A cysteine sits at one edge of a largely helical surface rich in leucines, and this surface is the site our binder has to cover. It belongs to an HTH arsR-type domain-containing protein from Streptomycetaceae.

The target sequence: MPTDHPRERGQALALAPILRAIADENRLLLIMLLGQRTRTVKELQEATGLSQPLVSHHLTNLRKQSLVTVTQSGRTHQYSLCCDTLAESVRLLLDLTTGEVAHASEPTENACDGG

The starting design, a 94-residue minibinder: DEERRRRRRRIEREIERIFREMRRMRRAMLRRLRRNGSEEDRRRYRFFKILFIAFVLIYVLIQRKGLSDELERKFRRLKRAYRRFRRAMRRAAQ

Modelled complex:
């Protein structure tokens, strides 16, 4: 039955795109660097050795999944992690690893900042 | 408080140690998959990846937001899952 296990199905639908976005080596590296502090595209290029188009491509991917946000500071864009999306992702992953069924909790208000 | 900052640093170092362990496990798991990868081996490797991603995200959240009681509880839960997985991997290698 397509509606069997609706909570598990909902968890899988929410988690799969995030896992695909994170599973790339370059995107994971960007996430780890942004965990240290907010950064511009130029700073990410310098830290990774990747070209500007490739960094921008990966950041667009992460933004589509709400894993990063961008703010404009003058003529530059500052990228930062979206901590609420990351925290929800951790909760979902833990439920998969522990075998515990996730509590059906209301999503927390999204508070993505550079912190 | 100062105690929370000490706990944070301890947890960060522990996660970094776990990353080193997981790099070694990954090499062994990939060798097994190349030689004669069963569905159970593939399932174990998928679960390994889930554990790894979870540790990375907790590590990053601690870096950005600091340690909270909730994150510490999540870390302890994830460690238990990892230790169970590691034991299962050792038994399968016998």
């Amino acid at each position: 039955m397509p509606t069997d296990h609706p909570r598990e199905r909902g968890q899988a639908l929410a988690l799969a795109p995030i896992l695909r976005a994170i599973a790339d080596e370059n995107r994971l590296l960007l996430i780890m660097l942004l965990g240290q502090r907010t950064r511009t595209v130029k700073e990410l290029q310098e830290a990774t050795g990747l070209s500007q188009p490739l960094v921008s491509h990966h950041l667009t991917n992460l933004r589509k999944q709400s894993l990063v946000t961008v703010t404009q500071s003058g003529r530059t864009h500052q990228y930062s992690l979206c901590c609420d999306t990351l925290a929800e992702s951790v909760r979902l992953l833990l439920d998969l690893t522990t075998g515990e069924v996730a509590h059906a909790s209301e999503p927390t208000e999204n508070a993505c900042d550079g912190g | 408080d100062e105690e929370r900052r000490r706990r944070r640093r301890r947890i960060e170092r522990e996660i970094e140690r776990i990353f080193r362990e997981m790099r070694r496990m990954r090499r062994a798991m990939l060798r097994r998959l190349r030689r004669n990868g069963s569905e159970e081996d593939r399932r174990r490797y998928r679960f390994f990846k889930i554990l790894f991603i979870a540790f990375v995200l907790i590590y990053v959240l601690i870096q950005r937001k600091g340690l909270s009681d909730e994150l510490e509880r999540k870390f302890r839960r994830l460690k238990r899952a990892y230790r169970r997985f590691r034991r299962a991997m050792r038994r399968a290698a016998q």

The binder lays its second helix across the site, from the target's T97 to that cysteine, C83, while its third helix rests against the target's L94. Each step makes one or two swaps in the best design so far, the incumbent, and is compared with it. All structures and effects on binding here come from a computer model, with nothing measured in a lab.

Step 1. What does Y59A+L61R do on the second helix?

Prediction: It makes a much poorer predicted binder, with no reliable pose. In the incumbent, Y59 covers the target's M32, and L61 sits among the target's C83, L86 and A87. Removing a ring and putting a charge into a nonpolar patch could each be costly.

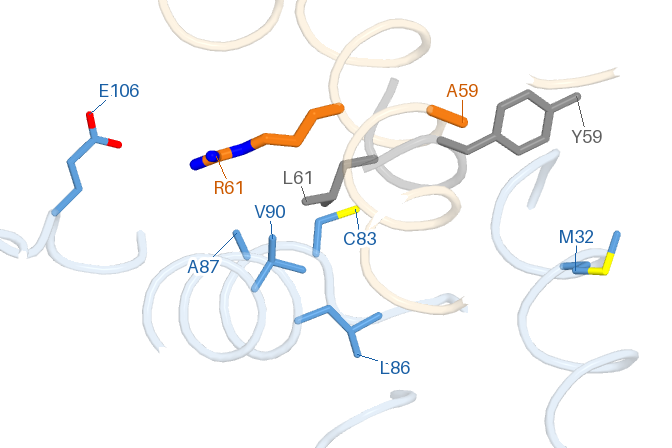
Y59A+L61R near the target's M32, C83, L86 and A87, with old side chains in gray, new ones in orange and target residues in blue. Dashes in these pictures mark polar contacts in a single prediction; a bond that most other predictions lack is treated as absent in the text.

Step 2. How does A81L fare on the third helix?

Prediction: The variant is a far poorer predicted binder. A81 lies against the target's T97, and with leucine there the model cannot place the binder with confidence. The gap may only have room for something small.

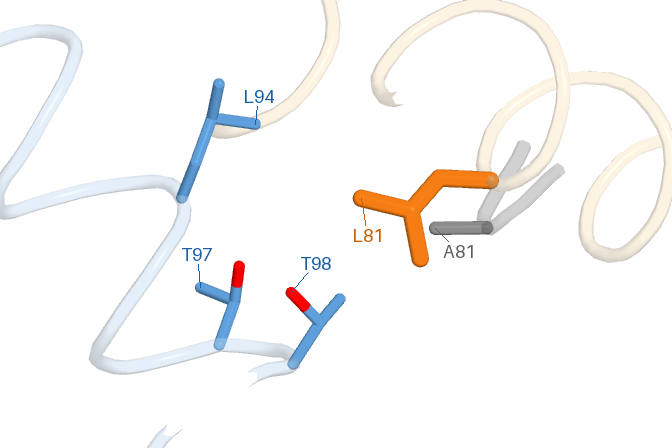
A81L beside the target's L94, T97 and T98.

Step 3. What happens when R64F+R77Y replaces two arginines with rings?

Prediction: The result is a much poorer predicted binder, and its pose is uncertain. R64 normally rests on the target's G35 and C83, while R77 lies over the target's L94 and forms salt bridges with D95 and E100. Rings are uncharged and less flexible, though either swap could be responsible.

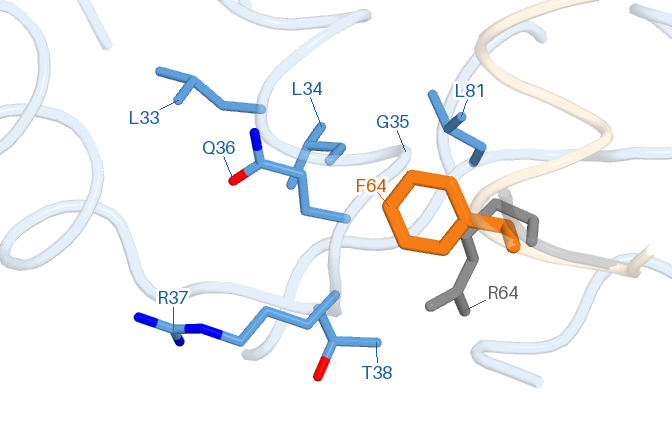
R64F, with the designs superimposed, near the target's L34, G35, Q36 and L81.

Step 4. What about A54I, midway along the second helix?

Prediction: This is a better predicted binder and becomes the incumbent. Alanine reaches only the target's L93, whereas isoleucine also meets L94. The binder's I53 loses its contact with L93, but filling space between the two leucines apparently outweighs that.

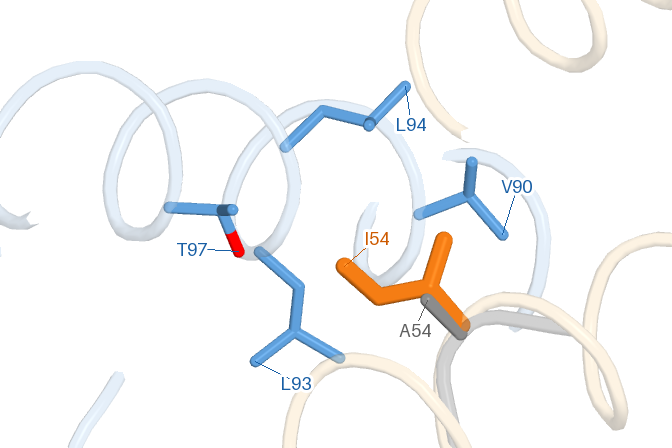
A54I, with the designs superimposed, against the target's V90, L93 and L94.

Step 5. Where does F47V+V60I take the design?

Prediction: It yields a far poorer predicted binder. The incumbent has F47 on the target's T97 and V60 against the target's I31, M32 and G35, but the variant finds no dependable pose. Lost surface at 47 and crowding at 60 are both plausible causes.

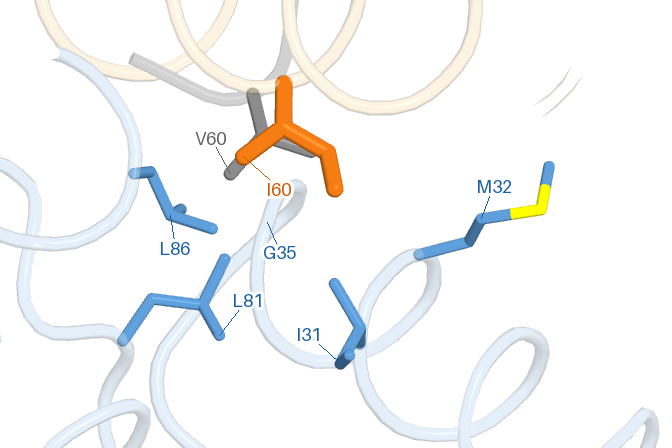
V60I among the target's I31, M32, G35 and L81.

Step 6. What does F47Y do?

Prediction: The variant is about as good a predicted binder as the incumbent, which stays. Tyrosine lies on the target's T97 just as phenylalanine does. The ring seems to supply the contact, with the hydroxyl making little difference.

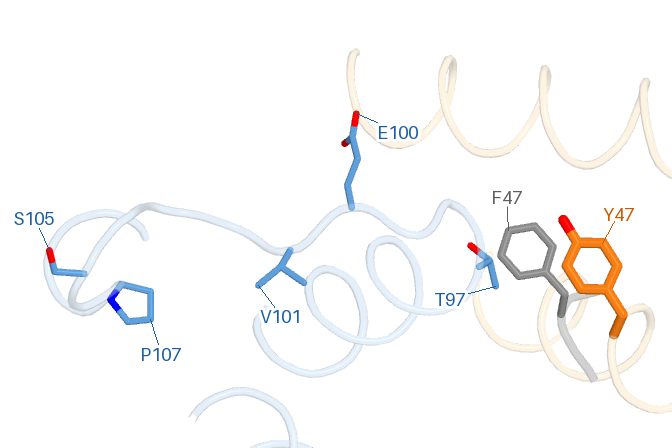
F47Y near the target's T97, E100 and V101.

Step 7. How does the interface respond to V56Y+I58Y?

Prediction: A much poorer predicted binder results. V56 fits against the target's L28 and M32, and I58 against the target's V90. With tyrosines in both places no convincing pose emerges, perhaps because at least one ring is too bulky to let the helix lie close.

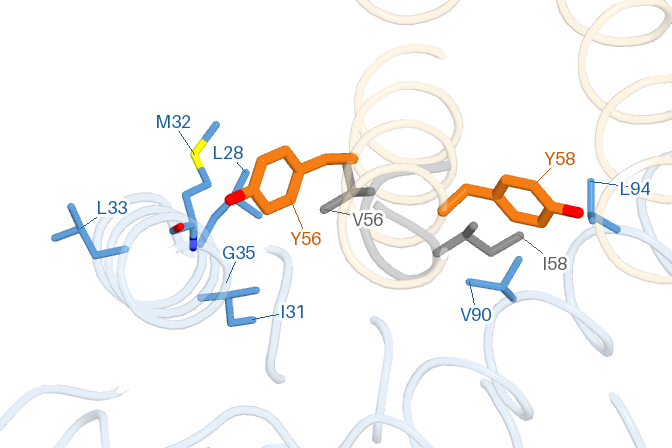
V56Y+I58Y near the target's L28, M32 and V90.

Step 8. What comes of V60A?

Prediction: We get a better predicted binder, and it takes over as the incumbent. Valine presses on the target's I31, M32 and G35, while alanine only grazes I31, G35, L81 and L86. Meanwhile the binder's L57 gains a contact with the target's I31. A smaller residue may let the helix settle more comfortably, which would also fit the result with isoleucine in step 5.

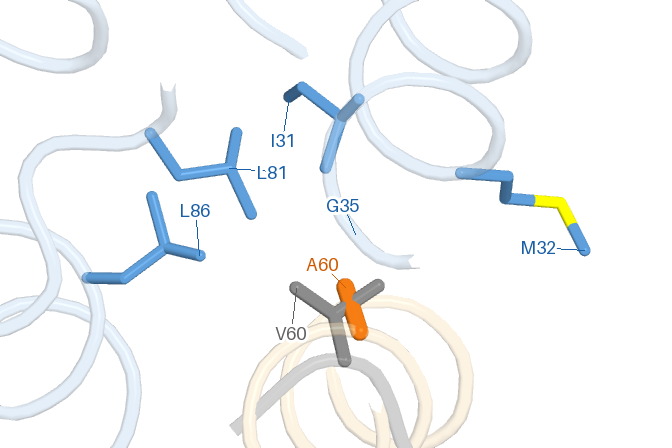
V60A facing the target's I31, M32, G35, L81 and L86.

Step 9. What is the effect of F52M+K74I, one swap on each of two helices?

Prediction: The pair makes a far poorer predicted binder. F52 rests on the target's L28, but methionine finds no lasting partner. K74 spans the target's V90 and L94, and isoleucine keeps only L94. The binder's I50 picks up the target's T97, evidently too little compensation, and the two losses cannot be separated.

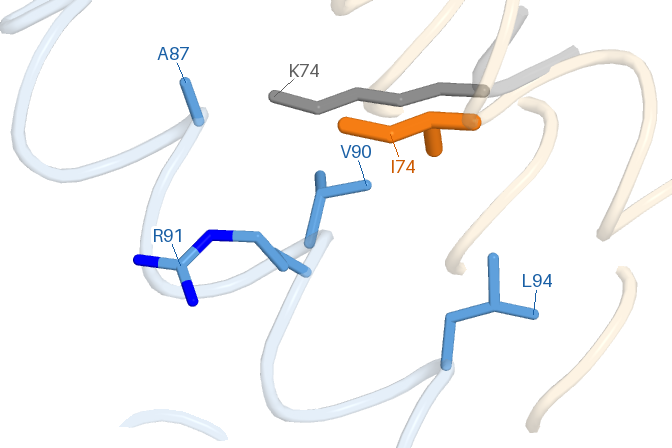
K74I beside the target's A87, V90, R91 and L94.

Step 10. How does I54V+L57V compare with the incumbent?

Prediction: It is a much poorer predicted binder. V54 still touches the target's L93 and L94. V57 keeps the target's L86 and V90 but gives up I31, and a new hydrogen bond from the binder's R64 to the backbone of target G114 does not make up the difference. Shorter side chains probably leave the middle of the interface underfilled.

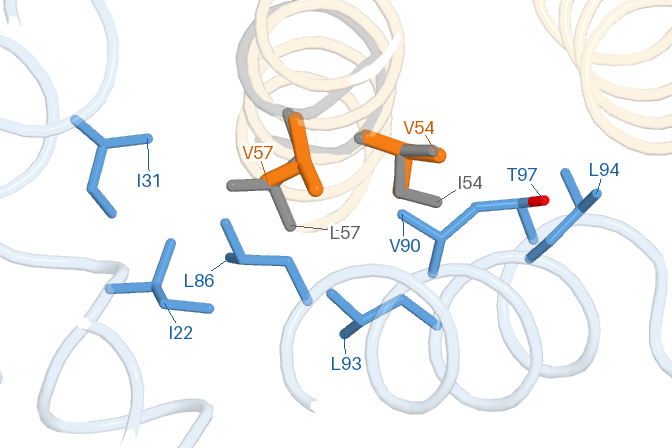
I54V+L57V near the target's I31, L86, V90, L93 and L94.

Step 11. What does L61V do by itself?

Prediction: This one swap gives a far poorer predicted binder. Leucine's fit against the target's C83, L86 and A87 gives way to an uncertain pose. Valine is also nonpolar, but it is shorter and branches next to the backbone, so this patch seems to care about reach and shape.

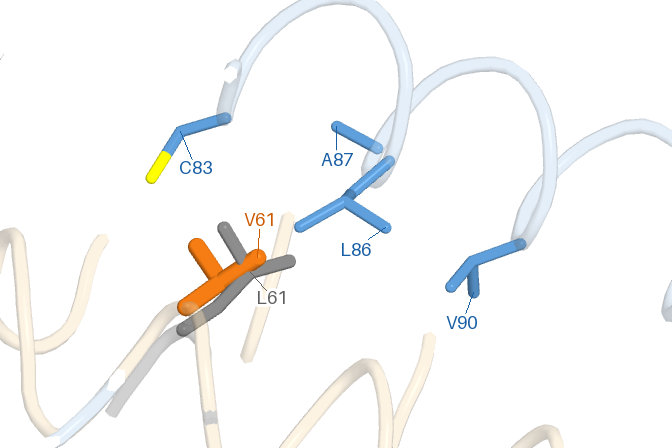
L61V facing the target's C83, L86, A87 and V90.

Step 12. What follows from I50L+I53A, about a helical turn apart?

Prediction: The variant is a better predicted binder and replaces the incumbent. I50 only brushes the target's L93 and T97, whereas leucine settles against both and adds L96. A53 keeps the target's I22 and L28 while letting go of A23. Closer packing at 50, less bulk at 53, or both may explain the gain.

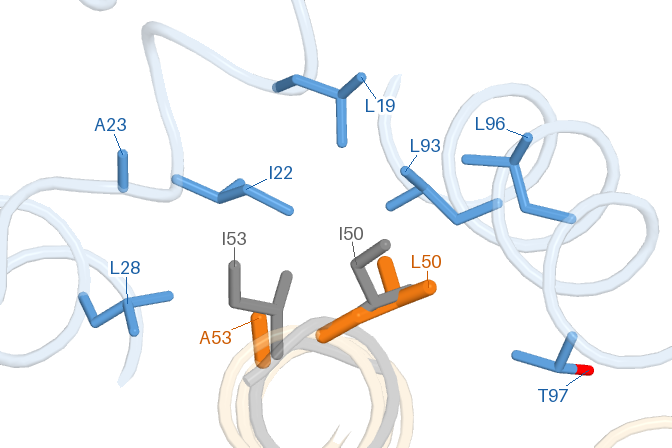
I50L+I53A near the target's I22, L28, L93, L96 and T97.

Step 13. How does the design take I54K+L61Q?

Prediction: It becomes a much poorer predicted binder, which the model cannot place reliably. I54 sits on the target's L93 and L94, and L61 on the target's C83, L86 and A87. Burying lysine's charge or glutamine's amide against such nonpolar surfaces is likely to be costly.

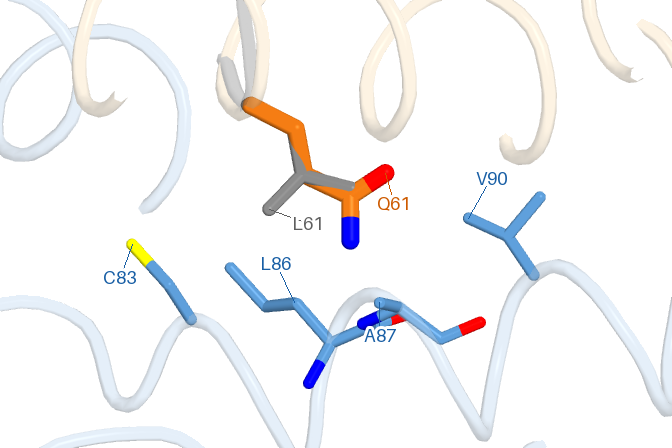
L61Q, with the designs superimposed, near the target's C83, L86 and A87.

Step 14. What does R77Q change on the third helix?

Prediction: The variant is neither a better nor a poorer predicted binder to any clear degree, so the incumbent stays. Glutamine keeps the contact with the target's L94 and drops the salt bridge to D95. That bridge appears dispensable, which suggests its loss is not enough to explain step 3.

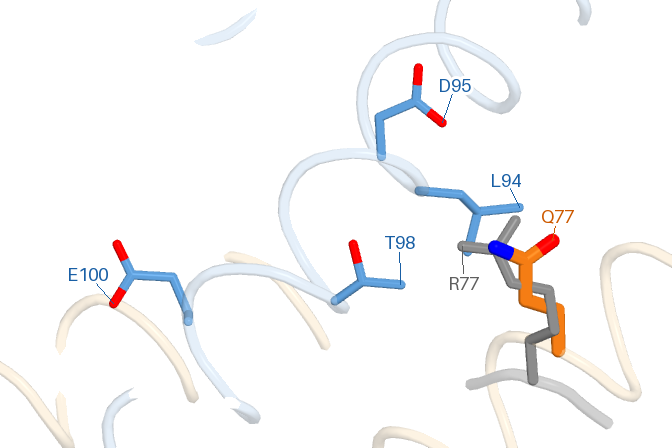
R77Q beside the target's L94, D95 and E100.

Step 15. What happens with L51Y?

Prediction: The outcome is a poorer predicted binder. Tyrosine touches the target's T97 as leucine does, but the binder's F47 loses its own contact with that threonine. The new ring may be nudging its neighbour aside.

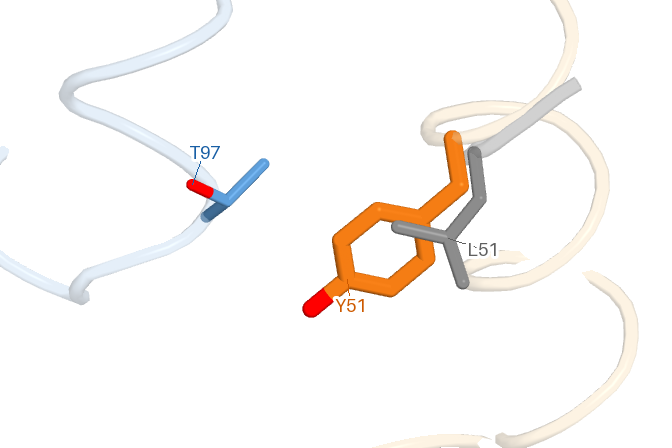
L51Y against the target's T97.

Step 16. And what of L51F+L61Y?

Prediction: Together they give a far poorer predicted binder. F51 stays on the target's T97, and Y61 keeps the target's C83, L86 and A87. The binder's A81 gains T97 while F47 again loses it, echoing the previous step. These contacts do not explain so large a drop, though a ring may fit badly at 61.

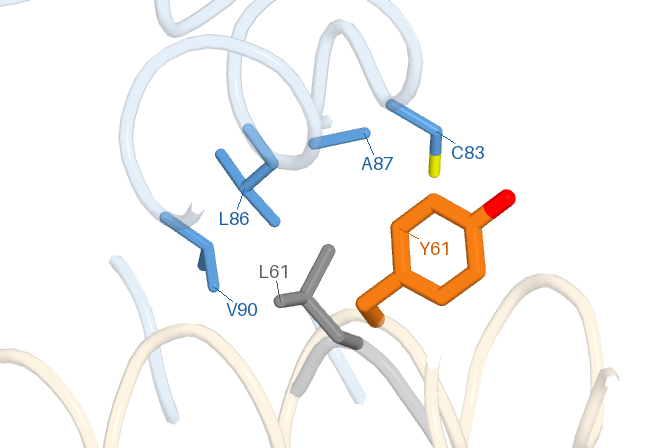
L61Y facing the target's C83, L86, A87 and V90.

Step 17. How does K74T perform?

Prediction: It is a poorer predicted binder than the incumbent. Lysine lays its long chain over the target's V90 and L94 and hydrogen bonds to the backbone of A87. Threonine loses that bond and only skims the two side chains. Reach probably matters here, as the shorter isoleucine in step 9 also hints.

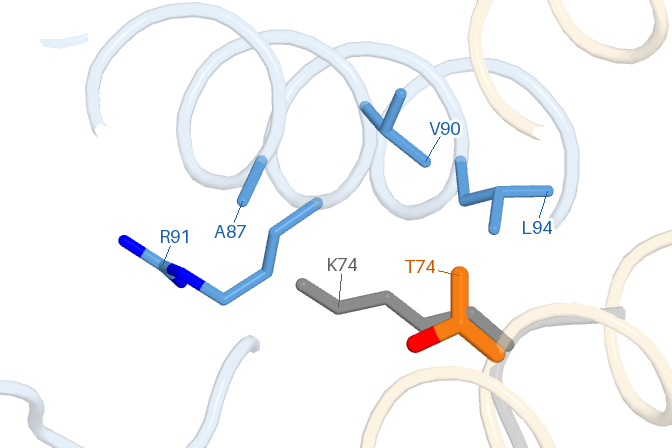
K74T near the target's A87, V90, R91 and L94.

The best design overall is the incumbent from step 12, carrying I50L+I53A+A54I+V60A. It is a far better predicted binder than the start, and the model is confident about its interface.

Its sequence: DEERRRRRRRIEREIERIFREMRRMRRAMLRRLRRNGSEEDRRRYRFFKLLFAIFVLIYALIQRKGLSDELERKFRRLKRAYRRFRRAMRRAAQ

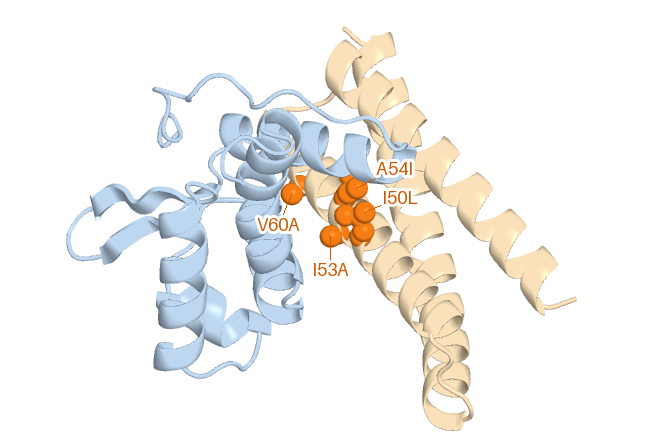
The final complex, with the target in pale blue, the binder in pale orange and the side chains that differ from the start as orange spheres.

For this target, the predictions favor a closely fitted nonpolar face on the binder's second helix. They prefer leucine at 61 against the target's C83, L86 and A87, where even valine is a large setback, and isoleucine over alanine at 54 against the target's L93 and L94. The binder's V56, L57 and I58 fill the space between, and F52 covers the target's L28, although these were only changed in pairs. Position 60, facing the target's G35, does best as alanine. Leucine at 50 and alanine at 53 are favored as a pair.

Around the edges, the predictions favor leucine at 51 on the target's T97, with either phenylalanine or tyrosine at 47. They also favor the long lysine at 74, which combines packing with a hydrogen bond to the target's backbone. Position 77 accepts glutamine as readily as arginine, so its salt bridge looks optional.

The predictions argue against extra bulk at 81 and a ring at 51. Paired swaps also warn against tyrosines at 56 and 58, valines at 54 and 57, and polar or charged groups at 54 and 61. Throughout, the model prefers a side chain sized to its gap, whether that means going larger or smaller.